Q: The target is the MBD domain of Drosophila melanogaster histone-lysine N-methyltransferase eggless: LDSYSPLAKPLLSGWERLVMRQKTKKSVVYKGPCGKSLRSLAEVHRYLRATENVLNVDNFDFTPDLK

The starting antibody Fv is: VH: EVQLVESGGGLVQPGGSLRLSCAASGFTFSDNLMNWVRQAPGKGLEWVGEIEDEGTGYTTHYAESVKGRFTISRDDSKNSLYLQMNSLKTEDTAVYYCARFRDGFGDDPDDPENQDPWGQGTTVTVSS VL: DIVMTQTPLSLSVTPGQPASISCKSSQSIRLSKNSYLLNWVLQKPGQSPQRLIYEASNRLSGVPDRFSGSGSGTDFTLKISRVEAEDVGVYYCMQSYGPITFGQGTKLEIK

Backbone model:
């Protein structure tokens, strides 16, 4: 990801994007700087609203395969 | 078994106070945002408020109808959610449910994290 | 607050026939390009509510495939392709984009 991509912003801000294998499928989890794990865009939306975060849902991508 | 059990309902006069409890079991309570939802007799569902987990700073949000009068808290060591209700009004009469609303479900219906539990409710009556 | 408006408020349906419930939000509840934070909740007689649909069209585990959700913009629909006796109850749409709000409810009865 280049530094101008919306998807780079969480990674530059101390978030981690983890691709997890569970049984027969892959899923994506974002781990925030404080350790919070988010498993869907809906969870991201609630978290960002609850923390009044400058990031937005466009900064997150839950598709397991890289683009 | 995933379970939410509300308690603490009762009869109270307008202006009074009451504290509801919700005991959780069968899932990792501390990782979950929790909600209170109420239903007045013969009426629809109304969201009361929410409390986030520790990772989100225990942030709370409330419906305008209860803001300033109700306080949601939790004790993760006891797997318990609480609703402190002050300055009660007759329109607060309802069955109160605790619930976990969750997005992002896996394929296994027996996994506690893939369930969307509601309690059975506890009844609050505010009447002169 | 985001106001959710359901129509109709009451339905009486012959078993085996389809049913359709409409829900309109007062403002956008779009999460992403093709995703909306719209949920459908059923409360059967004498029971606690249970969620049927999340993100407008995704069924929770254990929900029969005769239930389907759809919609875009601010207009959403729950359809039951063939109503069964166990489907009676009150159906609510619920948005989770902002502070949660419910529609007024639609009572489904068998005639």
């Amino acid at each position: 990801l280049d530094s101008y991509s919306p998807l780079a912003k969480p990674l530059l801000s101390g978030w981690e994007r983890l691709v997890m294998r569970q049984k027969t499928k892959k899923s994506v989890v974002y781990k925030g700087p404080c350790g919070k794990s988010l498993r869907s865009l809906a969870e991201v939306h609630r978290y960002l609203r609850a923390t009044e975060n400058v990031l937005n849902v466009d900064n997150f991508d839950f598709t397991p395969d890289l683009k | 078994e995933v379970q939410l059990v509300e308690s603490g309902g009762g009869l109270v006069q307008p202006g009074g106070s009451l504290r509801l409890s919700c005991a959780a079991s069968g899932f990792t309570f501390s990782d979950n945002l929790m909600n209170w939802v109420r239903q007045a007799p013969g009426k629809g569902l109304e969201w009361v408020g929410e409390i986030e987990d520790e990772g989100t700073g225990y942030t709370t949000h409330y419906a305008e109808s209860v803001k300033g009068r109700f306080t949601i808290s939790r004790d993760d060591s006891k797997n318990s959610l609480y609703l402190q209700m002050n300055s009660l009004k007759t329109e607060d009469t309802a069955v109160y449910y605790c619930a976990r609303f969750r997005d992002g479900f896996g394929d296994d219906p027996d996994d506690p994290e893939n369930q969307d539990p509601w309690g059975q409710g506890t009844t609050v009556t505010v009447s002169s | 607050d985001i106001v959710m408006t359901q129509t109709p408020l009451s339905l009486s349906v012959t078993p085996g026939q389809p049913a359709s419930i409409s829900c309109k939000s007062s403002q956008s509840i779009r999460l992403s390009k093709n995703s909306y934070l719209l949920n459908w909740v059923l409360q059967k007689p004498g029971q606690s509510p249970q969620r049927l649909i999340y993100e407008a069209s995704n069924r929770l585990s254990g929900v029969p495939d005769r239930f389907s959700g759809s919609g875009s913009g601010t207009d959403f629909t729950l359809k039951i392709s063939r109503v069964e006796a166990e489907d009676v109850g009150v159906y609510y749409c619920m948005q989770s984009y902002g502070p949660i709000t419910f529609g007024q409810g639609t009572k489904l009865e068998i005639k």

Where do they meet?

A: Mostly along the target helix carrying L41, A42, H45, R46 and R49. With each chain numbered sequentially, light-chain L31, L37 and Y97 gather around target H45. Heavy-chain D103 and E50 form salt bridges with target R46 and R49, respectively, and heavy-chain D53 pairs with target K36 on a nearby strand. All structures and outcomes here are computed predictions, untested by experiment.

Q: With light-chain G98W, would the binder hold the target more firmly?

A: No, it is predicted to hold less firmly. The CDR-L3 glycine only grazes target R49. Tryptophan rests against that arginine, but neighbouring light-chain Y97 loses its backbone hydrogen bond to it. The bulk may disturb the loop, outweighing new heavy-chain contacts.

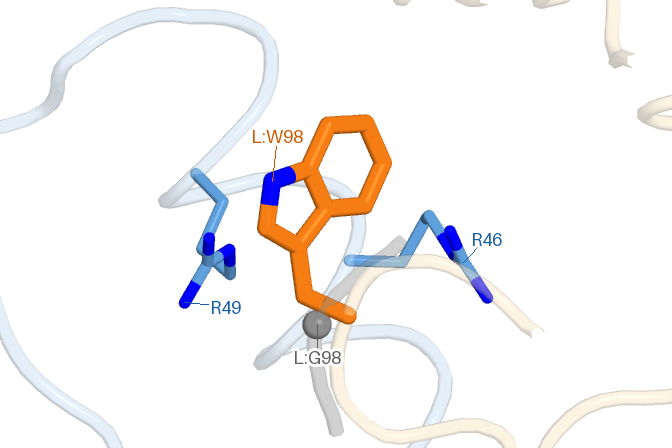
Light-chain G98W beside target R46 and R49, with the old side chain gray, the new one orange and target residues blue. Each close-up shows one of several predicted models, with close polar atoms joined by dashes; only those that persist from model to model count as bonds in the text.

Q: Does the mutant with heavy-chain E52D, D103Q and D111H show enhanced affinity over the parent, the best design so far?

A: No, predicted affinity is comparable. In CDR-H3, glutamine 103 gives up the salt bridge to target R46, while aspartate 52 in CDR-H2 gains one, so the changes may offset each other. Heavy-chain H111 only brushes target Q22.

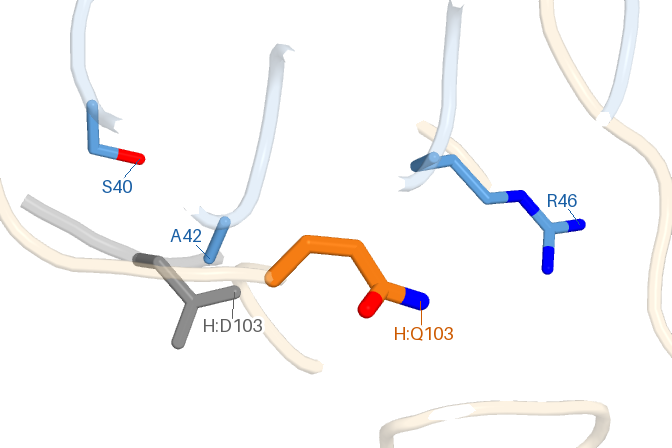
Heavy-chain D103Q with target S40, A42 and R46.

Q: Does the antibody bind better with heavy-chain T56W plus light-chain Y97N and P99Y?

A: No, it is predicted to bind far worse. In the parent, heavy-chain T56 lies against target Y47, light-chain Y97 makes backbone hydrogen bonds to target H45 and R49, and light-chain P99 skims that arginine. The mutant cannot be placed reliably, so its contacts offer no explanation.

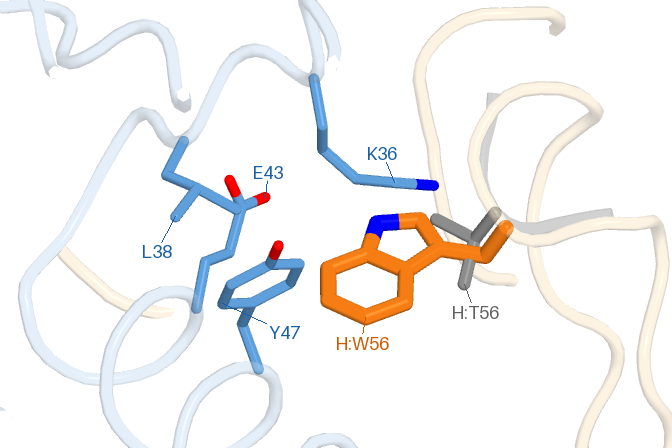
Heavy-chain T56W, with the parent laid onto the new pose, near target K36, L38, E43 and Y47.

Q: Would light-chain S96T give a firmer hold?

A: No, the modelled hold is about as firm as before. This CDR-L3 serine sits at the fringe of target H45 and R46. Threonine keeps the hydroxyl and stays peripheral, though it also grazes target R49.

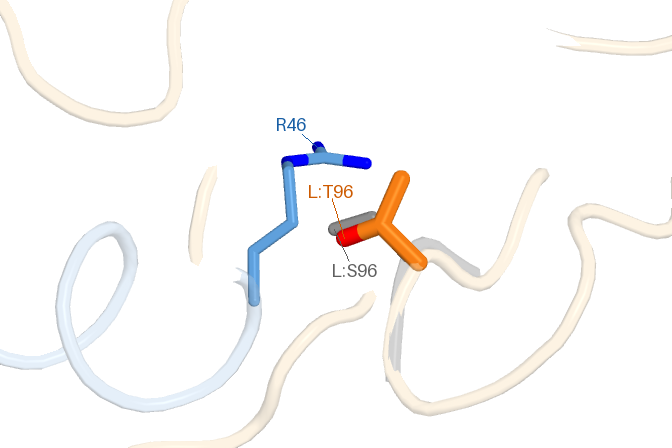
Light-chain S96T beside target R46.

Q: Is affinity enhanced by heavy-chain D103Y with light-chain S32Y and Y97N?

A: No, predicted affinity is greatly diminished. Heavy-chain Y103 replaces the salt bridge to target R46 with a hydrogen bond, and light-chain N97 loses the tyrosine's hold on target H45 and its backbone bonds. Light-chain Y32 reaches target V57 and D58, but the antibody shifts and both light-chain L31 and L37 lose helix contacts. No single mutation can be blamed.

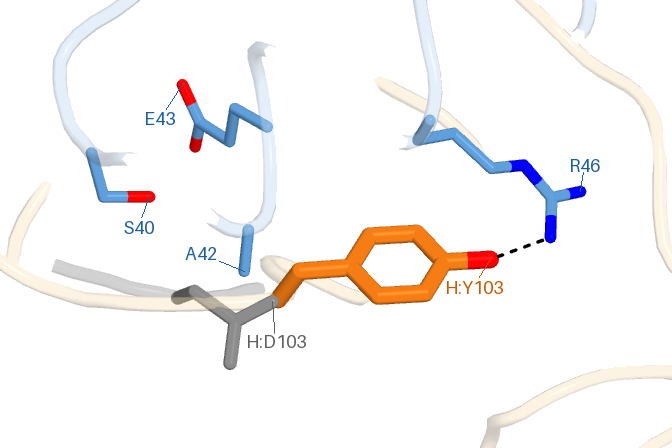
Heavy-chain D103Y with target S40, A42, E43 and R46.

Q: Is binding better with heavy-chain G104Y?

A: Yes, predicted binding is better. Where the CDR-H3 glycine hardly reaches target S40, tyrosine lies across target R39, S40 and E43. Heavy-chain T56 also gains a hydrogen bond to target K36. Covering the start of the helix plausibly helps in this background, and the mutant becomes the parent.

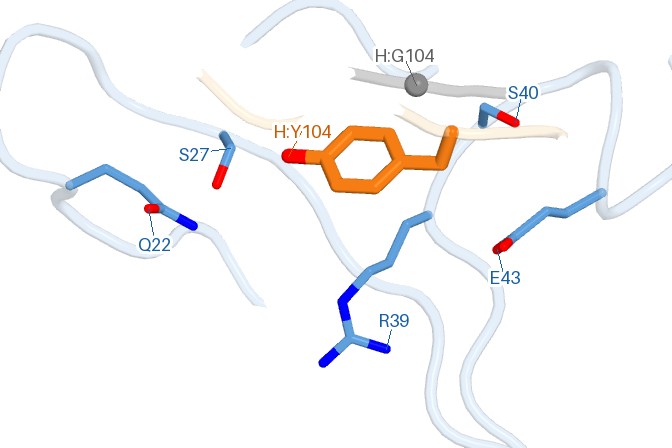
Heavy-chain G104Y with target Q22, S27, R39, S40 and E43.

Q: Would the binder hold on more firmly with heavy-chain E52Y, T56I and Y104G?

A: No, less firmly, by prediction. Heavy-chain Y52 meets target R46 and A50 just as glutamate does. Isoleucine stays against target Y47 but lacks the hydroxyl to bond with target K36, and glycine surrenders the tyrosine's contacts at the start of the helix. Either loss could contribute.

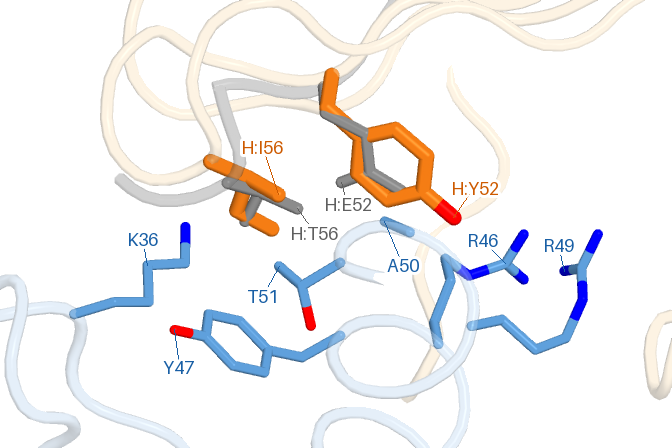
Heavy-chain T56I and E52Y with target K36, R46, Y47 and A50.

Q: Does the heavy-chain E52Y, R102L and Y104G mutant have enhanced affinity?

A: No, computed affinity is comparable. Heavy-chain position 52 keeps its partners, position 104 again loses its own, and neither residue at 102 touches the target steadily. Removing a positive charge near an arginine-rich surface might compensate, but the contacts do not explain the tie.

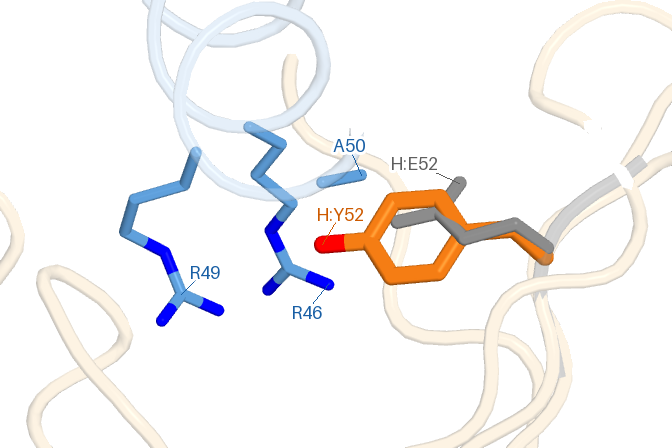
Heavy-chain E52Y beside target R46, R49 and A50.

Q: Does it bind better with heavy-chain Y104G and E113D plus light-chain G98S?

A: No, predicted binding is worse. The tyrosine's cover over target R39, S40 and E43 goes, as does the bond from heavy-chain T56 to target K36. The new aspartate and serine only skim target R39 and R49, respectively. Gains elsewhere, including a salt bridge from heavy-chain R102 to target E43, apparently fall short.

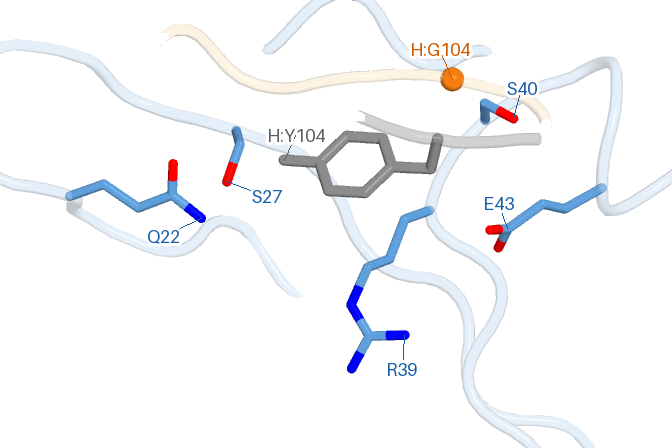
Heavy-chain Y104G with target Q22, S27, R39, S40 and E43.

Q: Would heavy-chain E52W and T59M with light-chain L31Q tighten the hold?

A: No, the predicted hold is far weaker. Tryptophan and methionine spread CDR-H2 over more of the target, but heavy-chain L33 loses target R46, and heavy-chain T56 loses target K36 and Y47. In CDR-L1, glutamine bonds to the backbone of target L41 but gives up leucine's contact with target H45. Crowding and lost hydrophobic contact are both plausible causes.

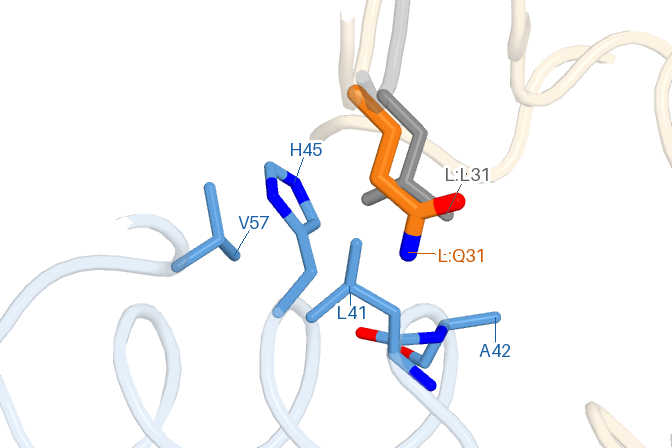
Light-chain L31Q with target L41, A42, H45 and V57.

Q: Do heavy-chain E52H and G55D with light-chain I100Y enhance affinity over the parent?

A: Yes, predicted affinity is enhanced. Histidine keeps the contacts with target R46 and A50, while aspartate settles against target K36, which glycine only brushes. Light-chain Y100 hydrogen-bonds to target R46, where isoleucine makes no lasting contact. That arginine also gains a backbone bond from light-chain S96 and loses a salt bridge with heavy-chain E50. Credit cannot be divided, and all three mutations carry forward.

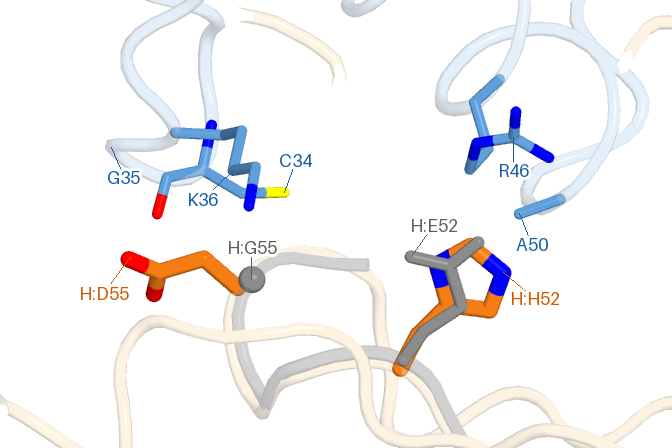
Heavy-chain E52H and G55D with target C34, G35, K36, R46 and A50.

Q: Is binding better with heavy-chain D55L plus light-chain P99L and Y100I?

A: Yes, slightly better in the prediction. Heavy-chain L55 touches target C34 as well as K36, and leucine may suit the cysteine and the lysine's nonpolar stem. Light-chain L99, like proline, only grazes target R49. Restoring light-chain I100 removes the tyrosine's bond to target R46, so that bond appears dispensable here. This mutant becomes the parent.

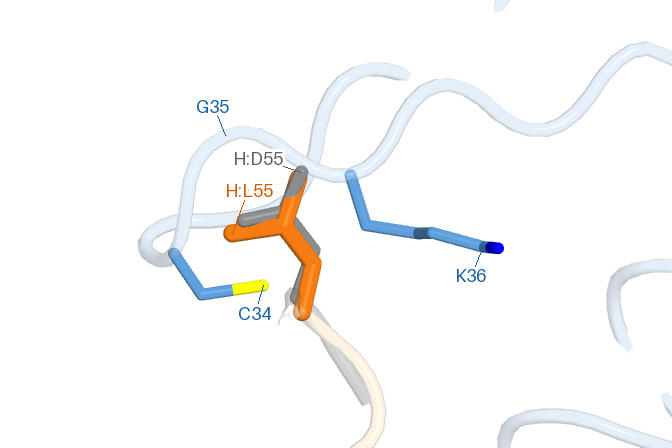
Heavy-chain D55L beside target C34, G35 and K36.

Q: Would it hold more firmly with heavy-chain L55D plus light-chain L31W and I100Y?

A: No, it is expected to hold less firmly. Aspartate loses target C34, although tryptophan adds target V57 to leucine's contacts and tyrosine returns to target R46. Heavy-chain E50 and T56 also regain polar bonds. With so much gained, the contacts do not readily explain the decline, though tryptophan may fit the helix less comfortably.

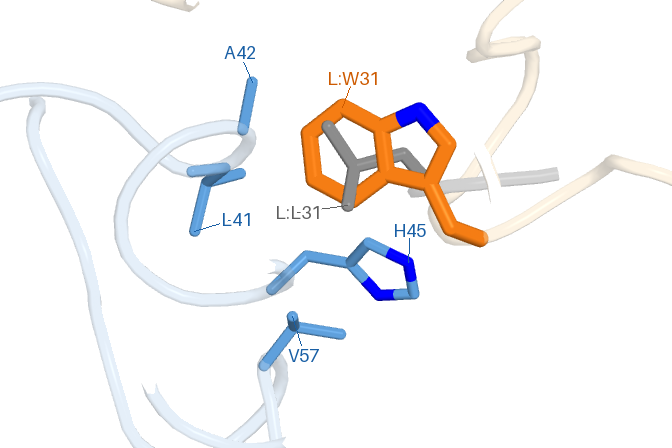
Light-chain L31W with target L41, A42, H45 and V57.

Q: Does combining heavy-chain L55D and R102L with light-chain S96T enhance affinity?

A: No, modelled affinity is comparable. Aspartate again keeps target K36 and loses target C34, while the other two positions make marginal contact at most. This suggests that heavy-chain L55D alone need not be costly.

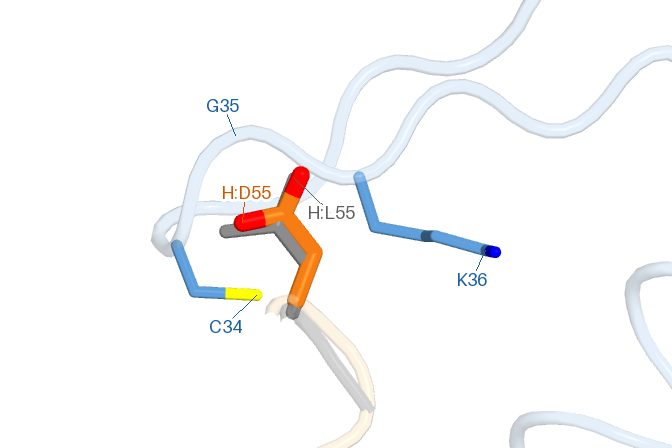
Heavy-chain L55D beside target C34, G35 and K36.

Q: Does the antibody bind better with heavy-chain Y104N?

A: No, predicted binding is about the same. Asparagine meets target R39, S40 and E43 as tyrosine does, so reaching this polar patch does not require an aromatic ring.

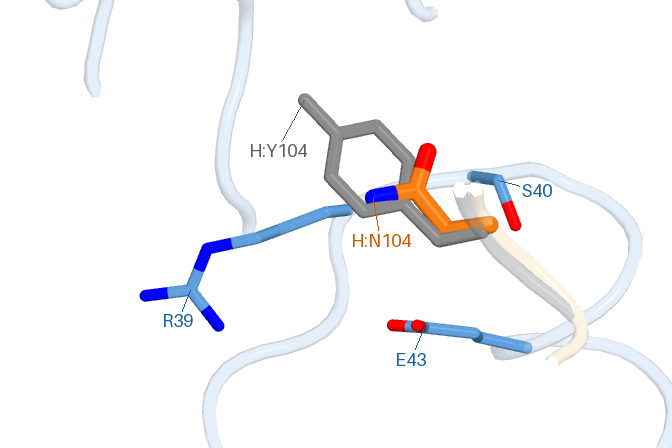
Heavy-chain Y104N with target R39, S40 and E43.

Q: Would heavy-chain Y104G alone give a firmer hold?

A: No, the computed hold is about as firm as before. Glycine uncovers most of the patch, and heavy-chain D103 loses its backbone bond to target S40. However, that aspartate now nestles against target R46, and heavy-chain R102 forms a salt bridge with target E43. These may compensate, suggesting that the tyrosine's value depends on the surrounding sequence.

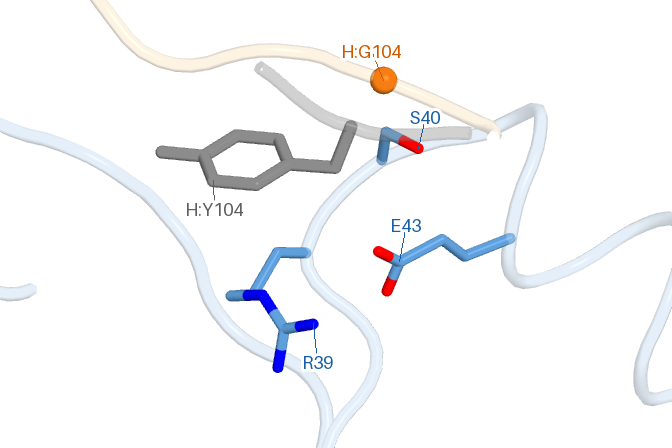
Heavy-chain Y104G with target R39, S40 and E43.

Q: Which design is best overall?

A: The one with heavy-chain E52H, G55L and G104Y and light-chain P99L. It is predicted to bind far better than the start, with a confidently modelled interface: VH: EVQLVESGGGLVQPGGSLRLSCAASGFTFSDNLMNWVRQAPGKGLEWVGEIHDELTGYTTHYAESVKGRFTISRDDSKNSLYLQMNSLKTEDTAVYYCARFRDYFGDDPDDPENQDPWGQGTTVTVSS VL: DIVMTQTPLSLSVTPGQPASISCKSSQSIRLSKNSYLLNWVLQKPGQSPQRLIYEASNRLSGVPDRFSGSGSGTDFTLKISRVEAEDVGVYYCMQSYGLITFGQGTKLEIK

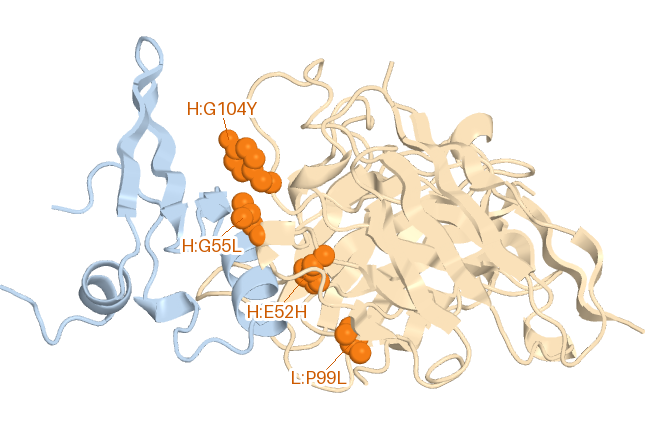
The whole final complex, with the target pale blue, the binder pale orange and side chains that differ from the start as orange spheres.

Q: What does this target want from a binder?

A: The predictions favor acidic side chains facing its basic ones: heavy-chain D53 at target K36, heavy-chain D103 at target R46 and heavy-chain D107 at target K25. They also favor hydrophobic and aromatic contact along the helix, with light-chain L31, L37 and Y97 around target H45 and heavy-chain L33 against target R46.

In CDR-H2, they lean toward moderate sizes: histidine at 52, leucine or aspartate at 55, and threonines at 56 and 59 for target Y47 and the backbone of target A50. At heavy-chain 104, tyrosine helps the starting sequence, though asparagine or glycine serves about as well in the best design.

They disfavor tryptophan at light-chain 98 and, with less certainty because the mutations come in groups, replacing light-chain L31 or Y97 or putting tryptophan at heavy-chain 52 or 56. Extra contact tends not to improve predicted binding when it disturbs the existing hold on the helix.